Mutational analysis of a minibinder against an Undibacterium arsenate reductase family protein

The site on this arsenate reductase family protein from Undibacterium poses a mixed chemical problem. Its largely helical surface sets glutamates and other polar side chains among nonpolar ones, so a binder has to cover hydrophobic surface while leaving polar groups either paired or open to water. All structures and binding outcomes described here are computer predictions, not measurements.

Target sequence: MTITIYHNPRCSKSRETLALAEAIASNQQRQLIVVEYLKQPLNEDELRHLWQQTGESLDAFVRTSEEEFATNNLSLADADKVFSAMAVAPKLMQRPVVVVDGRAVICRPPEKIHSLFAEAV

Starting binder sequence: DRELEELREEAKRKVRLAARLLARAKFPDRERQIASRFLHFVIFRAARELRAKKDPEERRRIYKNLLAALDFMIRFFREVDKLNRQ

The two are predicted to dock like this:
Amino acid sequence: MTITIYHNPRCSKSRETLALAEAIASNQQRQLIVVEYLKQPLNEDELRHLWQQTGESLDAFVRTSEEEFATNNLSLADADKVFSAMAVAPKLMQRPVVVVDGRAVICRPPEKIHSLFAEAV
Amino acid sequence: DRELEELREEAKRKVRLAARLLARAKFPDRERQIASRFLHFVIFRAARELRAKKDPEERRRIYKNLLAALDFMIRFFREVDKLNRQ
Repeated sequence: MTITIYHNPRCSKSRETLALAEAIASNQQRQLIVVEYLKQPLNEDELRHLWQQTGESLDAFVRTSEEEFATNNLSLADADKVFSAMAVAPKLMQRPVVVVDGRAVICRPPEKIHSLFAEAV
Repeated sequence: DRELEELREEAKRKVRLAARLLARAKFPDRERQIASRFLHFVIFRAARELRAKKDPEERRRIYKNLLAALDFMIRFFREVDKLNRQ
């Protein structure tokens, strides 16, 4: 019963989501794991797995407006190349991502975090 | 029990809908925090009661109370969303 948030402290939506995750974890007596993914980057396999847990299309998981997307000649048609690039340029990953019980949500906006708890009822 | 399964699936759908509508409604920050805490409370009070109660009649009552609270919140969030779009 762990809540994990992939967090960027410089992102306001990530900070807001973290505040929500902290309140939820405290009220449910769950462990909260905060991963600052820019300092502790995920490897390619971890990124692919996290994306799969979101159930979102790749374009929702990748920040295509980032400079590294263009400079690495990335295309959403080549997912393997995207994950390889993201492993070495982690700011390509959309944030924040919250994981509970094998399900993940990209919390943009932060309130999407609540959808992770539909299974609790 | 087919009725309990149907109530559970409806509750799950409405939790997800309430979360989406809250996100869309664009409350001012303080009101958004209050609405978010209330949605959290509604979900987890029901979850706690469901873990404690095994009797089907008690479980049906818990789901119906949860659904009533979610229906109120969904209506409210929709009204706020309409005001923000005017």

The binder is a helical miniprotein of 86 residues. Each variant is made from the best design so far, called the incumbent, and is compared with it.

(1) His40Met replaces a histidine on binder helix 2 that rests against target Ile24 and Asn27 and hydrogen-bonds to the latter. One would expect this variant to bind more tightly than the starting design, and it becomes the incumbent. The methionine lies against target Ala23 and Ile24. A flexible nonpolar chain probably suits this patch well enough to outweigh the lost hydrogen bond.

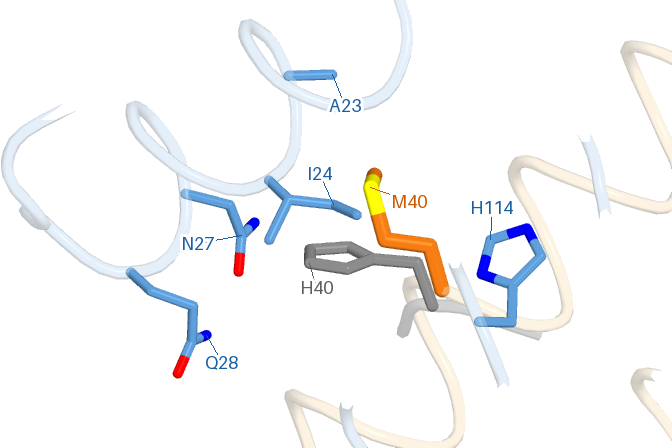
His40Met, with the old side chain in gray, the new one in orange, and target Ala23, Ile24, Asn27, Gln28 and His114 in blue. In every panel, a dashed line is a polar contact in that particular model; a bond that most other predictions lack is treated as absent in the text.

(2) Lys82Ala shortens a helix 3 lysine that has no stable contact with the target. The binder is predicted to bind as before, and the incumbent stands. Alanine makes no lasting contact either, consistent with a position outside the interface.

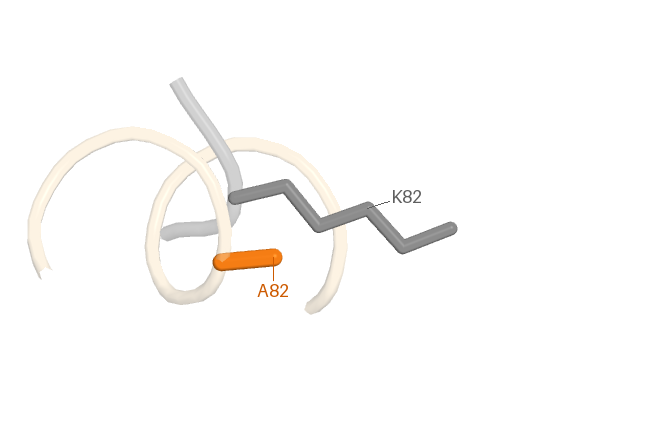
Lys82Ala, with no target residue near enough to be drawn.

(3) Arg8Met and Arg32His are introduced together. Binder Arg8, on helix 1, forms a salt bridge with target Glu119, touches Val121 and hydrogen-bonds to the backbone of both. Binder Arg32, on helix 2, forms salt bridges with target Glu16 and Glu111. As modeled, the pair appears to impair binding and is dropped. Met8 only grazes target Val121, which binder Lys12 now touches, while His32 hydrogen-bonds to target Glu111. Lost charge pairing is a plausible cause, although this variant cannot apportion the effect.

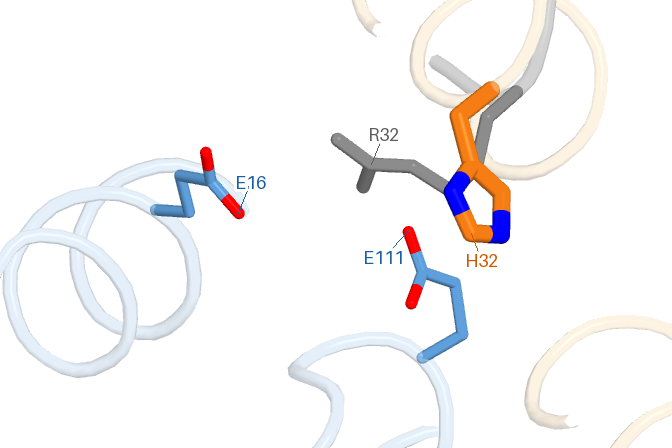
Arg32His beside target Glu16 and Glu111.

(4) Ala23Gly removes a helix 1 methyl group that sits against target Pro109. Predicted affinity stays about level, and alanine is retained. Glycine just brushes target Pro109 and Glu111, while binder Arg16 gains contact with target Ser115. The methyl group seems to contribute little on balance.

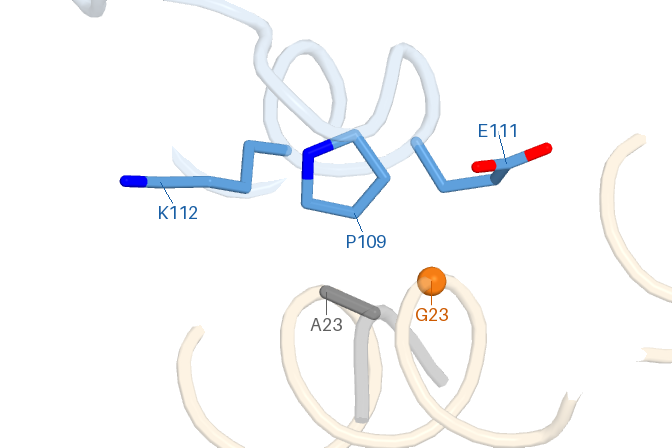
Ala23Gly beside target Pro109, Glu111 and Lys112.

(5) Arg8Tyr puts an aromatic ring in place of the arginine that engages target Glu119 and Val121. With tyrosine present, the binder's hold is expected to loosen, and the variant is discarded. The ring still meets target Val121, but the arginine's hydrogen bonds and salt bridge disappear, as does the bridge from binder Lys12 to target Glu119. Losing these polar contacts with nothing in exchange may explain the decline.

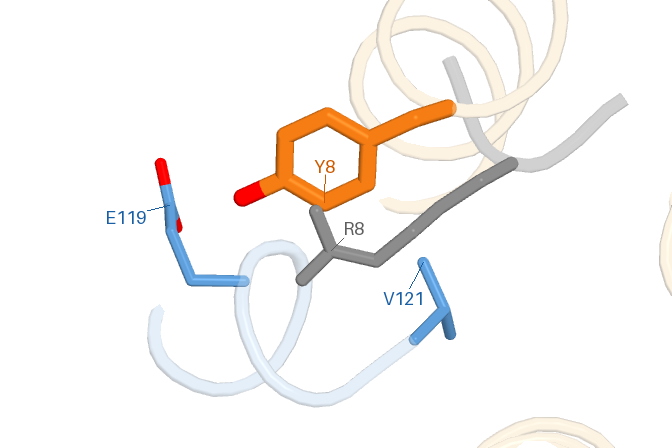
Arg8Tyr beside target Glu119 and Val121.

(6) Arg16Met and Arg32Thr replace two arginines. Binder Arg16, on helix 1, touches target Ala118 and pairs with Glu119, while binder Arg32 pairs with target Glu16 and Glu111. Weaker binding is computed, so neither mutation is kept. Met16 contacts target Ser115 and Ala118, and Thr32 touches target Glu111, but neither can form a salt bridge. Variant 3 also removes Arg32, which suggests, without isolating it, that this charge matters.

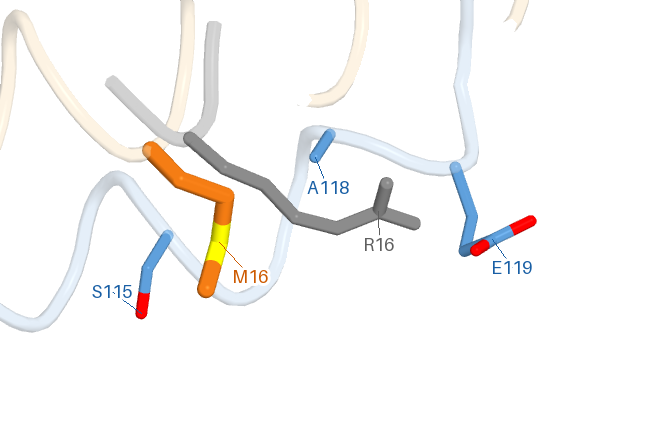
Arg16Met beside target Ser115, Ala118 and Glu119.

(7) Arg37Ala truncates a helix 2 arginine that only skims target Ala19, Leu20 and Ala23. One would expect the variant to bind about as tightly as the incumbent, which stays. Alanine has no persistent target contact, so the arginine's glancing contacts are probably dispensable.

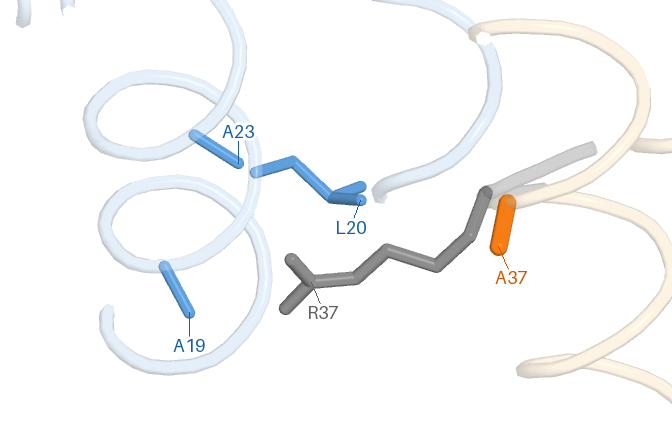
Arg37Ala beside target Ala19, Leu20 and Ala23.

(8) Ala23Leu enlarges the binder side chain that meets target Pro109. The binder is now predicted to bind far less readily, and the mutation is rejected. Leucine reaches target Pro109, Glu111 and Lys112. Elsewhere, binder Met40 gains target His114 and binder Ala19 loses target Ser115. Since glycine is tolerated here, the likely problem is bulk that shifts the seating of the helices, despite the added contacts.

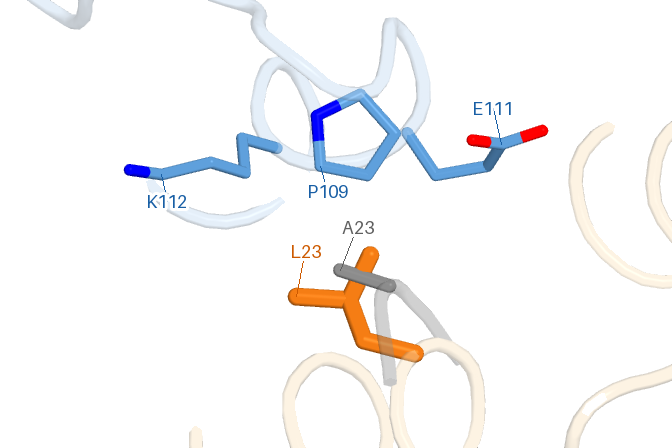
Ala23Leu beside target Pro109, Glu111 and Lys112.

(9) Leu50Ile moves the branch point of a helix 2 side chain that touches target Val121. The modeled change appears to leave binding essentially unaffected, and leucine stays. Isoleucine makes no regular contact with the target, implying that this peripheral packing counts for little.

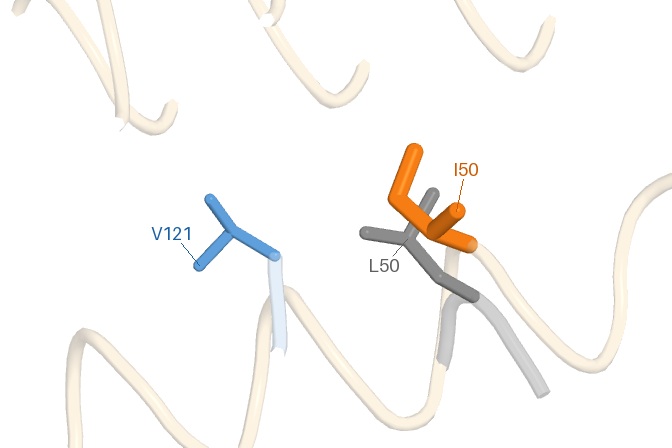
Leu50Ile beside target Val121.

(10) Ser36Asn lengthens a helix 2 residue that hydrogen-bonds to target His114. Affinity is predicted to increase, and the variant becomes the incumbent. Asparagine still bonds to target His114, adds a hydrogen bond to Glu111 and lies against Leu20 and Glu111, although binder Ala19 loses contact with target His114 and Ser115. The gain may come from the longer amide reaching both polar partners.

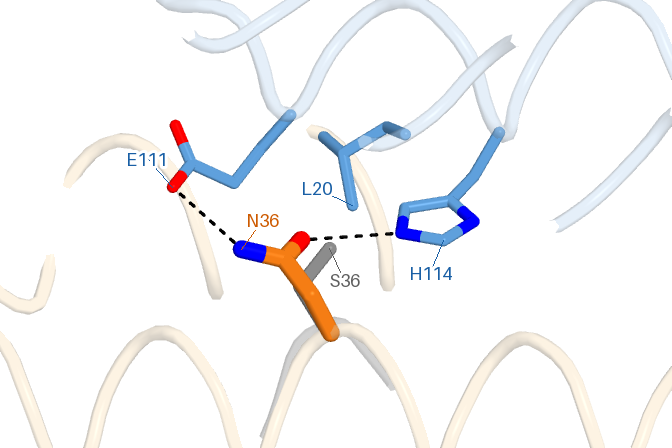
Ser36Asn beside target Leu20, Glu111 and His114.

(11) Arg20Asp reverses the charge of a helix 1 residue with no sustained target contact. With aspartate present, the binder's grip is expected to remain much the same, and the incumbent is unchanged. The aspartate also stays clear of the target, presumably too far from its glutamates for repulsion to matter.

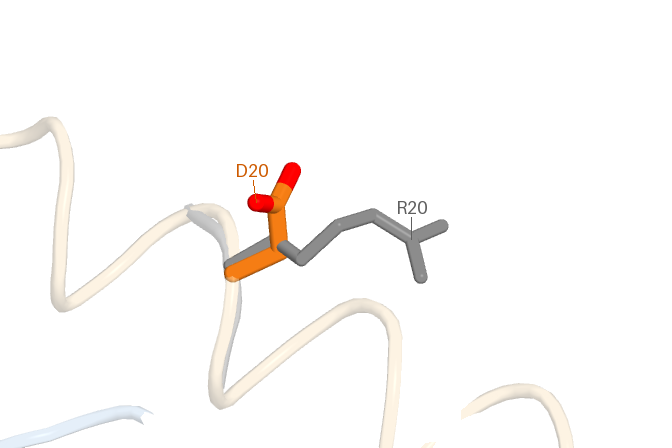
Arg20Asp, with no target residue near enough to be drawn.

(12) Arg8Met, this time alone, removes the arginine that bonds to target Glu119 and Val121. Computed binding is practically unaltered, and arginine is retained. Methionine scarcely reaches target Val121, but binder Lys12 picks up that residue, and binder Ala19 regains target His114 and Ser115. Arg8 thus seems replaceable when other contacts compensate. This points toward Arg32His as the liability in variant 3, although the incumbent has since changed.

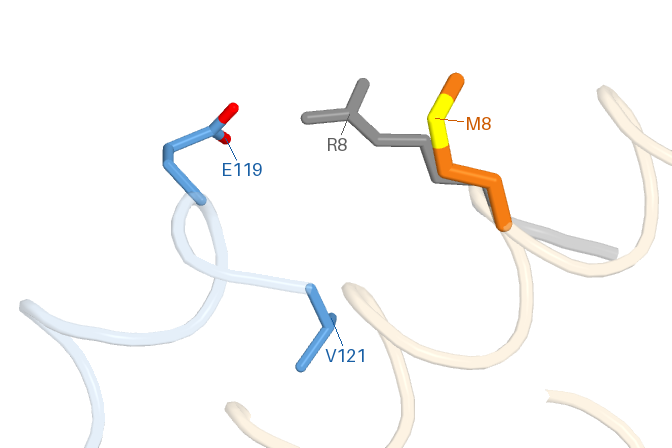
Arg8Met beside target Glu119 and Val121.

(13) Leu22Phe and Leu39Met alter a helix 1 leucine touching target Glu111 and a helix 2 leucine touching target His114. One would expect this variant to bind more tightly, and both mutations pass into the incumbent. Phe22 spans target Glu111 and His114, and Met39 keeps the contact with that histidine. Binder Ala19 recovers target His114 and Ser115, while binder Asn36 releases target Glu111. Closer enclosure of the histidine is a reasonable explanation, but neither mutation can be credited separately.

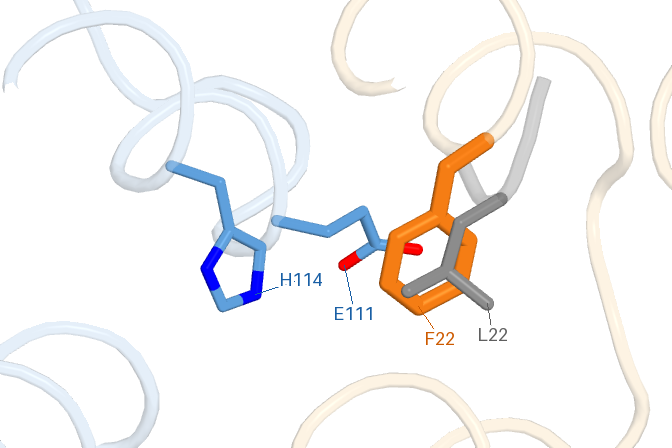
Leu22Phe beside target Glu111 and His114.

(14) Phe44Arg puts a charge on helix 2 where a ring lies against target Ile24, Gln28 and Phe117. Predicted affinity falls sharply, and phenylalanine stays. Arginine hydrogen-bonds to the backbone of target Asn27 and touches Gln28, but leaves Ile24 and Phe117. Among other shifts, binder Met40 loses target Ala23, and binder Gln33 bonds to the backbone of target Ala19. The new hydrogen bonds apparently cannot repay the loss of hydrophobic packing.

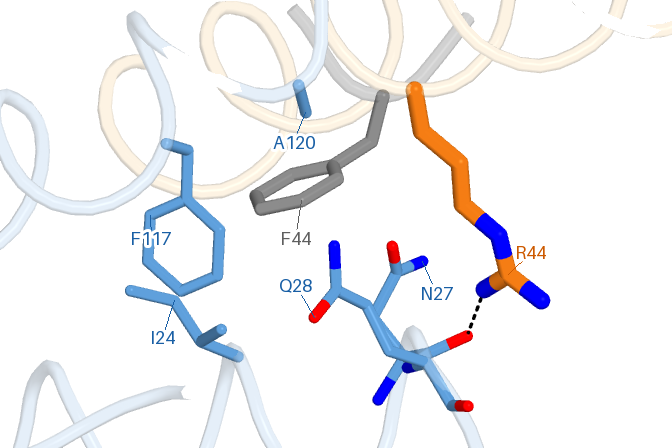
Phe44Arg beside target Ile24, Asn27, Gln28, Phe117 and Ala120.

(15) Asn36Ser restores the original serine in place of an asparagine that now touches target Leu20 and bonds to His114. With the reversion modeled, binding appears little affected, and the incumbent keeps asparagine. Serine preserves the hydrogen bond to target His114, while contacts elsewhere are both gained and lost. Asparagine's earlier advantage may have depended on its contacts with target Glu111, which vanish in variant 13.

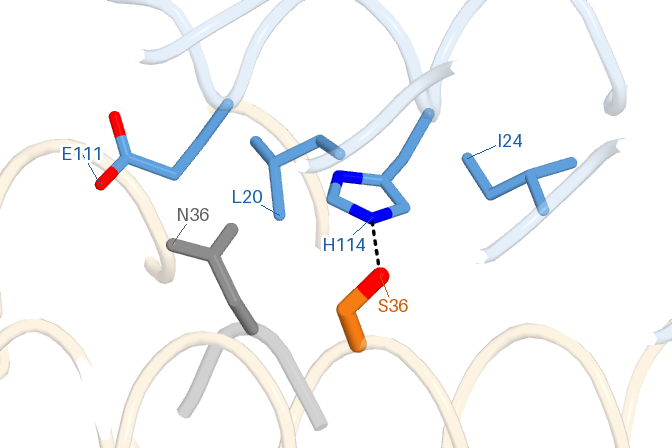
Asn36Ser beside target Leu20, Ile24, Glu111 and His114.

(16) Ala19Met lengthens a small helix 1 side chain that sits against target His114 and Ser115. Affinity is expected to drop steeply, and the variant is rejected. No reliable binding arrangement emerges, so the methionine's contacts cannot be described. The alanine's close fit in the incumbent suggests that a long side chain has no room here.

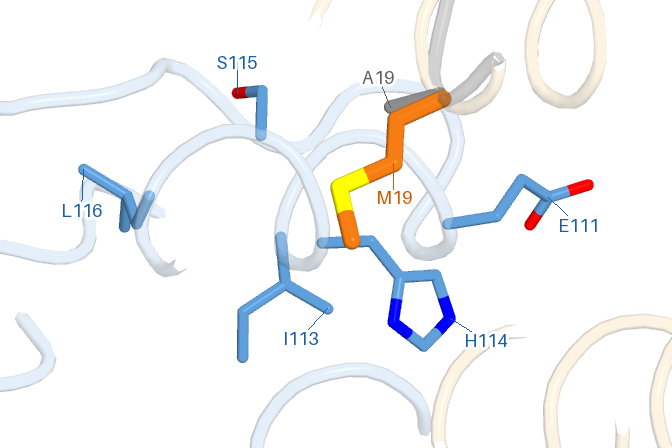
Ala19Met, superimposed on the incumbent's pose, beside target Glu111, Ile113, His114, Ser115 and Leu116.

(17) Lys12His replaces a helix 1 lysine that lies along target Ala118 and Glu119 and forms a salt bridge with the latter. With histidine in place, the predicted hold is about as firm, and lysine is retained. Histidine touches target Ala118, Glu119 and Val121 and bonds to the Ala118 backbone. Binder Arg8 loses its salt bridge and hydrogen bonds, but binder Tyr63 bonds to the backbone of target Val121, and binder Phe44 reaches target Ala120. Gains and losses seem to cancel.

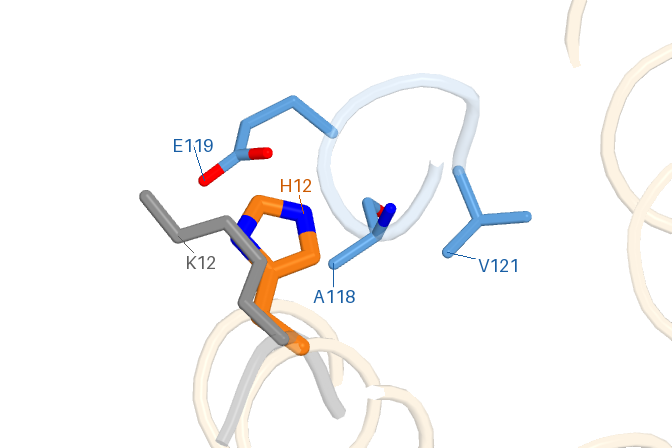
Lys12His beside target Ala118, Glu119 and Val121.

(18) Ala19Gly and Asn36Gln change the binder alanine against target His114 and Ser115, and the asparagine that touches target Leu20 and bonds to His114. Much weaker binding is computed, and the incumbent stands. Gly19 makes only faint contact with target Glu111, and Gln36 touches target His114 without a hydrogen bond. Disrupted packing and bonding around the histidine is the likely cause, though either mutation or both could be responsible.

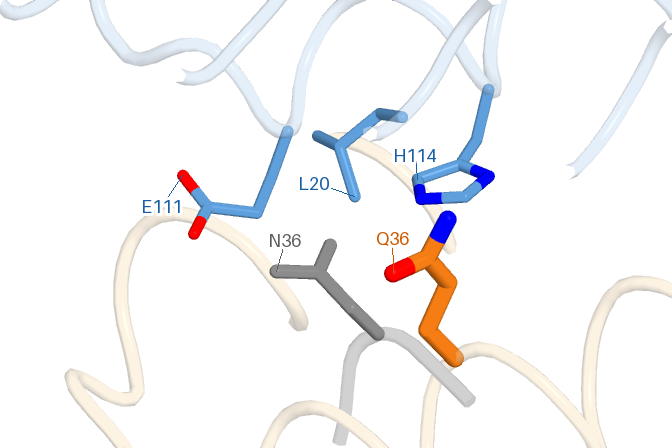
Asn36Gln beside target Leu20, Glu111 and His114.

The best design overall is variant 13, which carries Leu22Phe, Ser36Asn, Leu39Met and His40Met. It is predicted to bind far better than the starting design, and its interface is modeled with confidence.

Final binder sequence: DRELEELREEAKRKVRLAARLFARAKFPDRERQIANRFMMFVIFRAARELRAKKDPEERRRIYKNLLAALDFMIRFFREVDKLNRQ

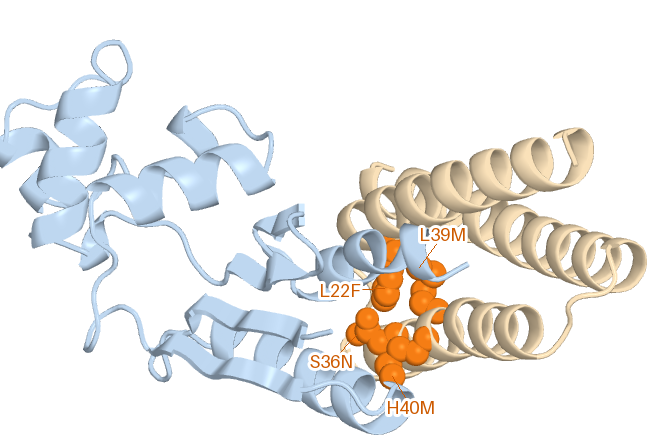
The final complex, with the target in pale blue, the binder in pale orange and the side chains that differ from the start as orange spheres.

The predictions favor a binder that covers the nonpolar patch at target Ala23, Ile24 and Phe117 with hydrophobic side chains, here methionine at binder position 40 and phenylalanine at 44. They also favor a close fit around target His114. That fit comes from binder Phe22 and Met39, tested only as a pair, from alanine at 19, and from a short hydrogen-bonding residue at 36, where asparagine and serine perform alike in the final setting. Binder position 23, facing target Pro109, does best with a small residue, either alanine or glycine.

Arginine appears preferable at binder position 32, near target Glu16 and Glu111, although the evidence comes only from double mutants. Contacts with the end of the target chain are more forgiving: methionine at binder position 8, histidine at 12 and isoleucine at 50 are each tolerated. The mutations at binder positions 20, 37 and 82 make little difference. The predictions disfavor tyrosine at 8 and weigh most heavily against bulk at 19 or 23, arginine at 44, and glycine at 19 combined with glutamine at 36.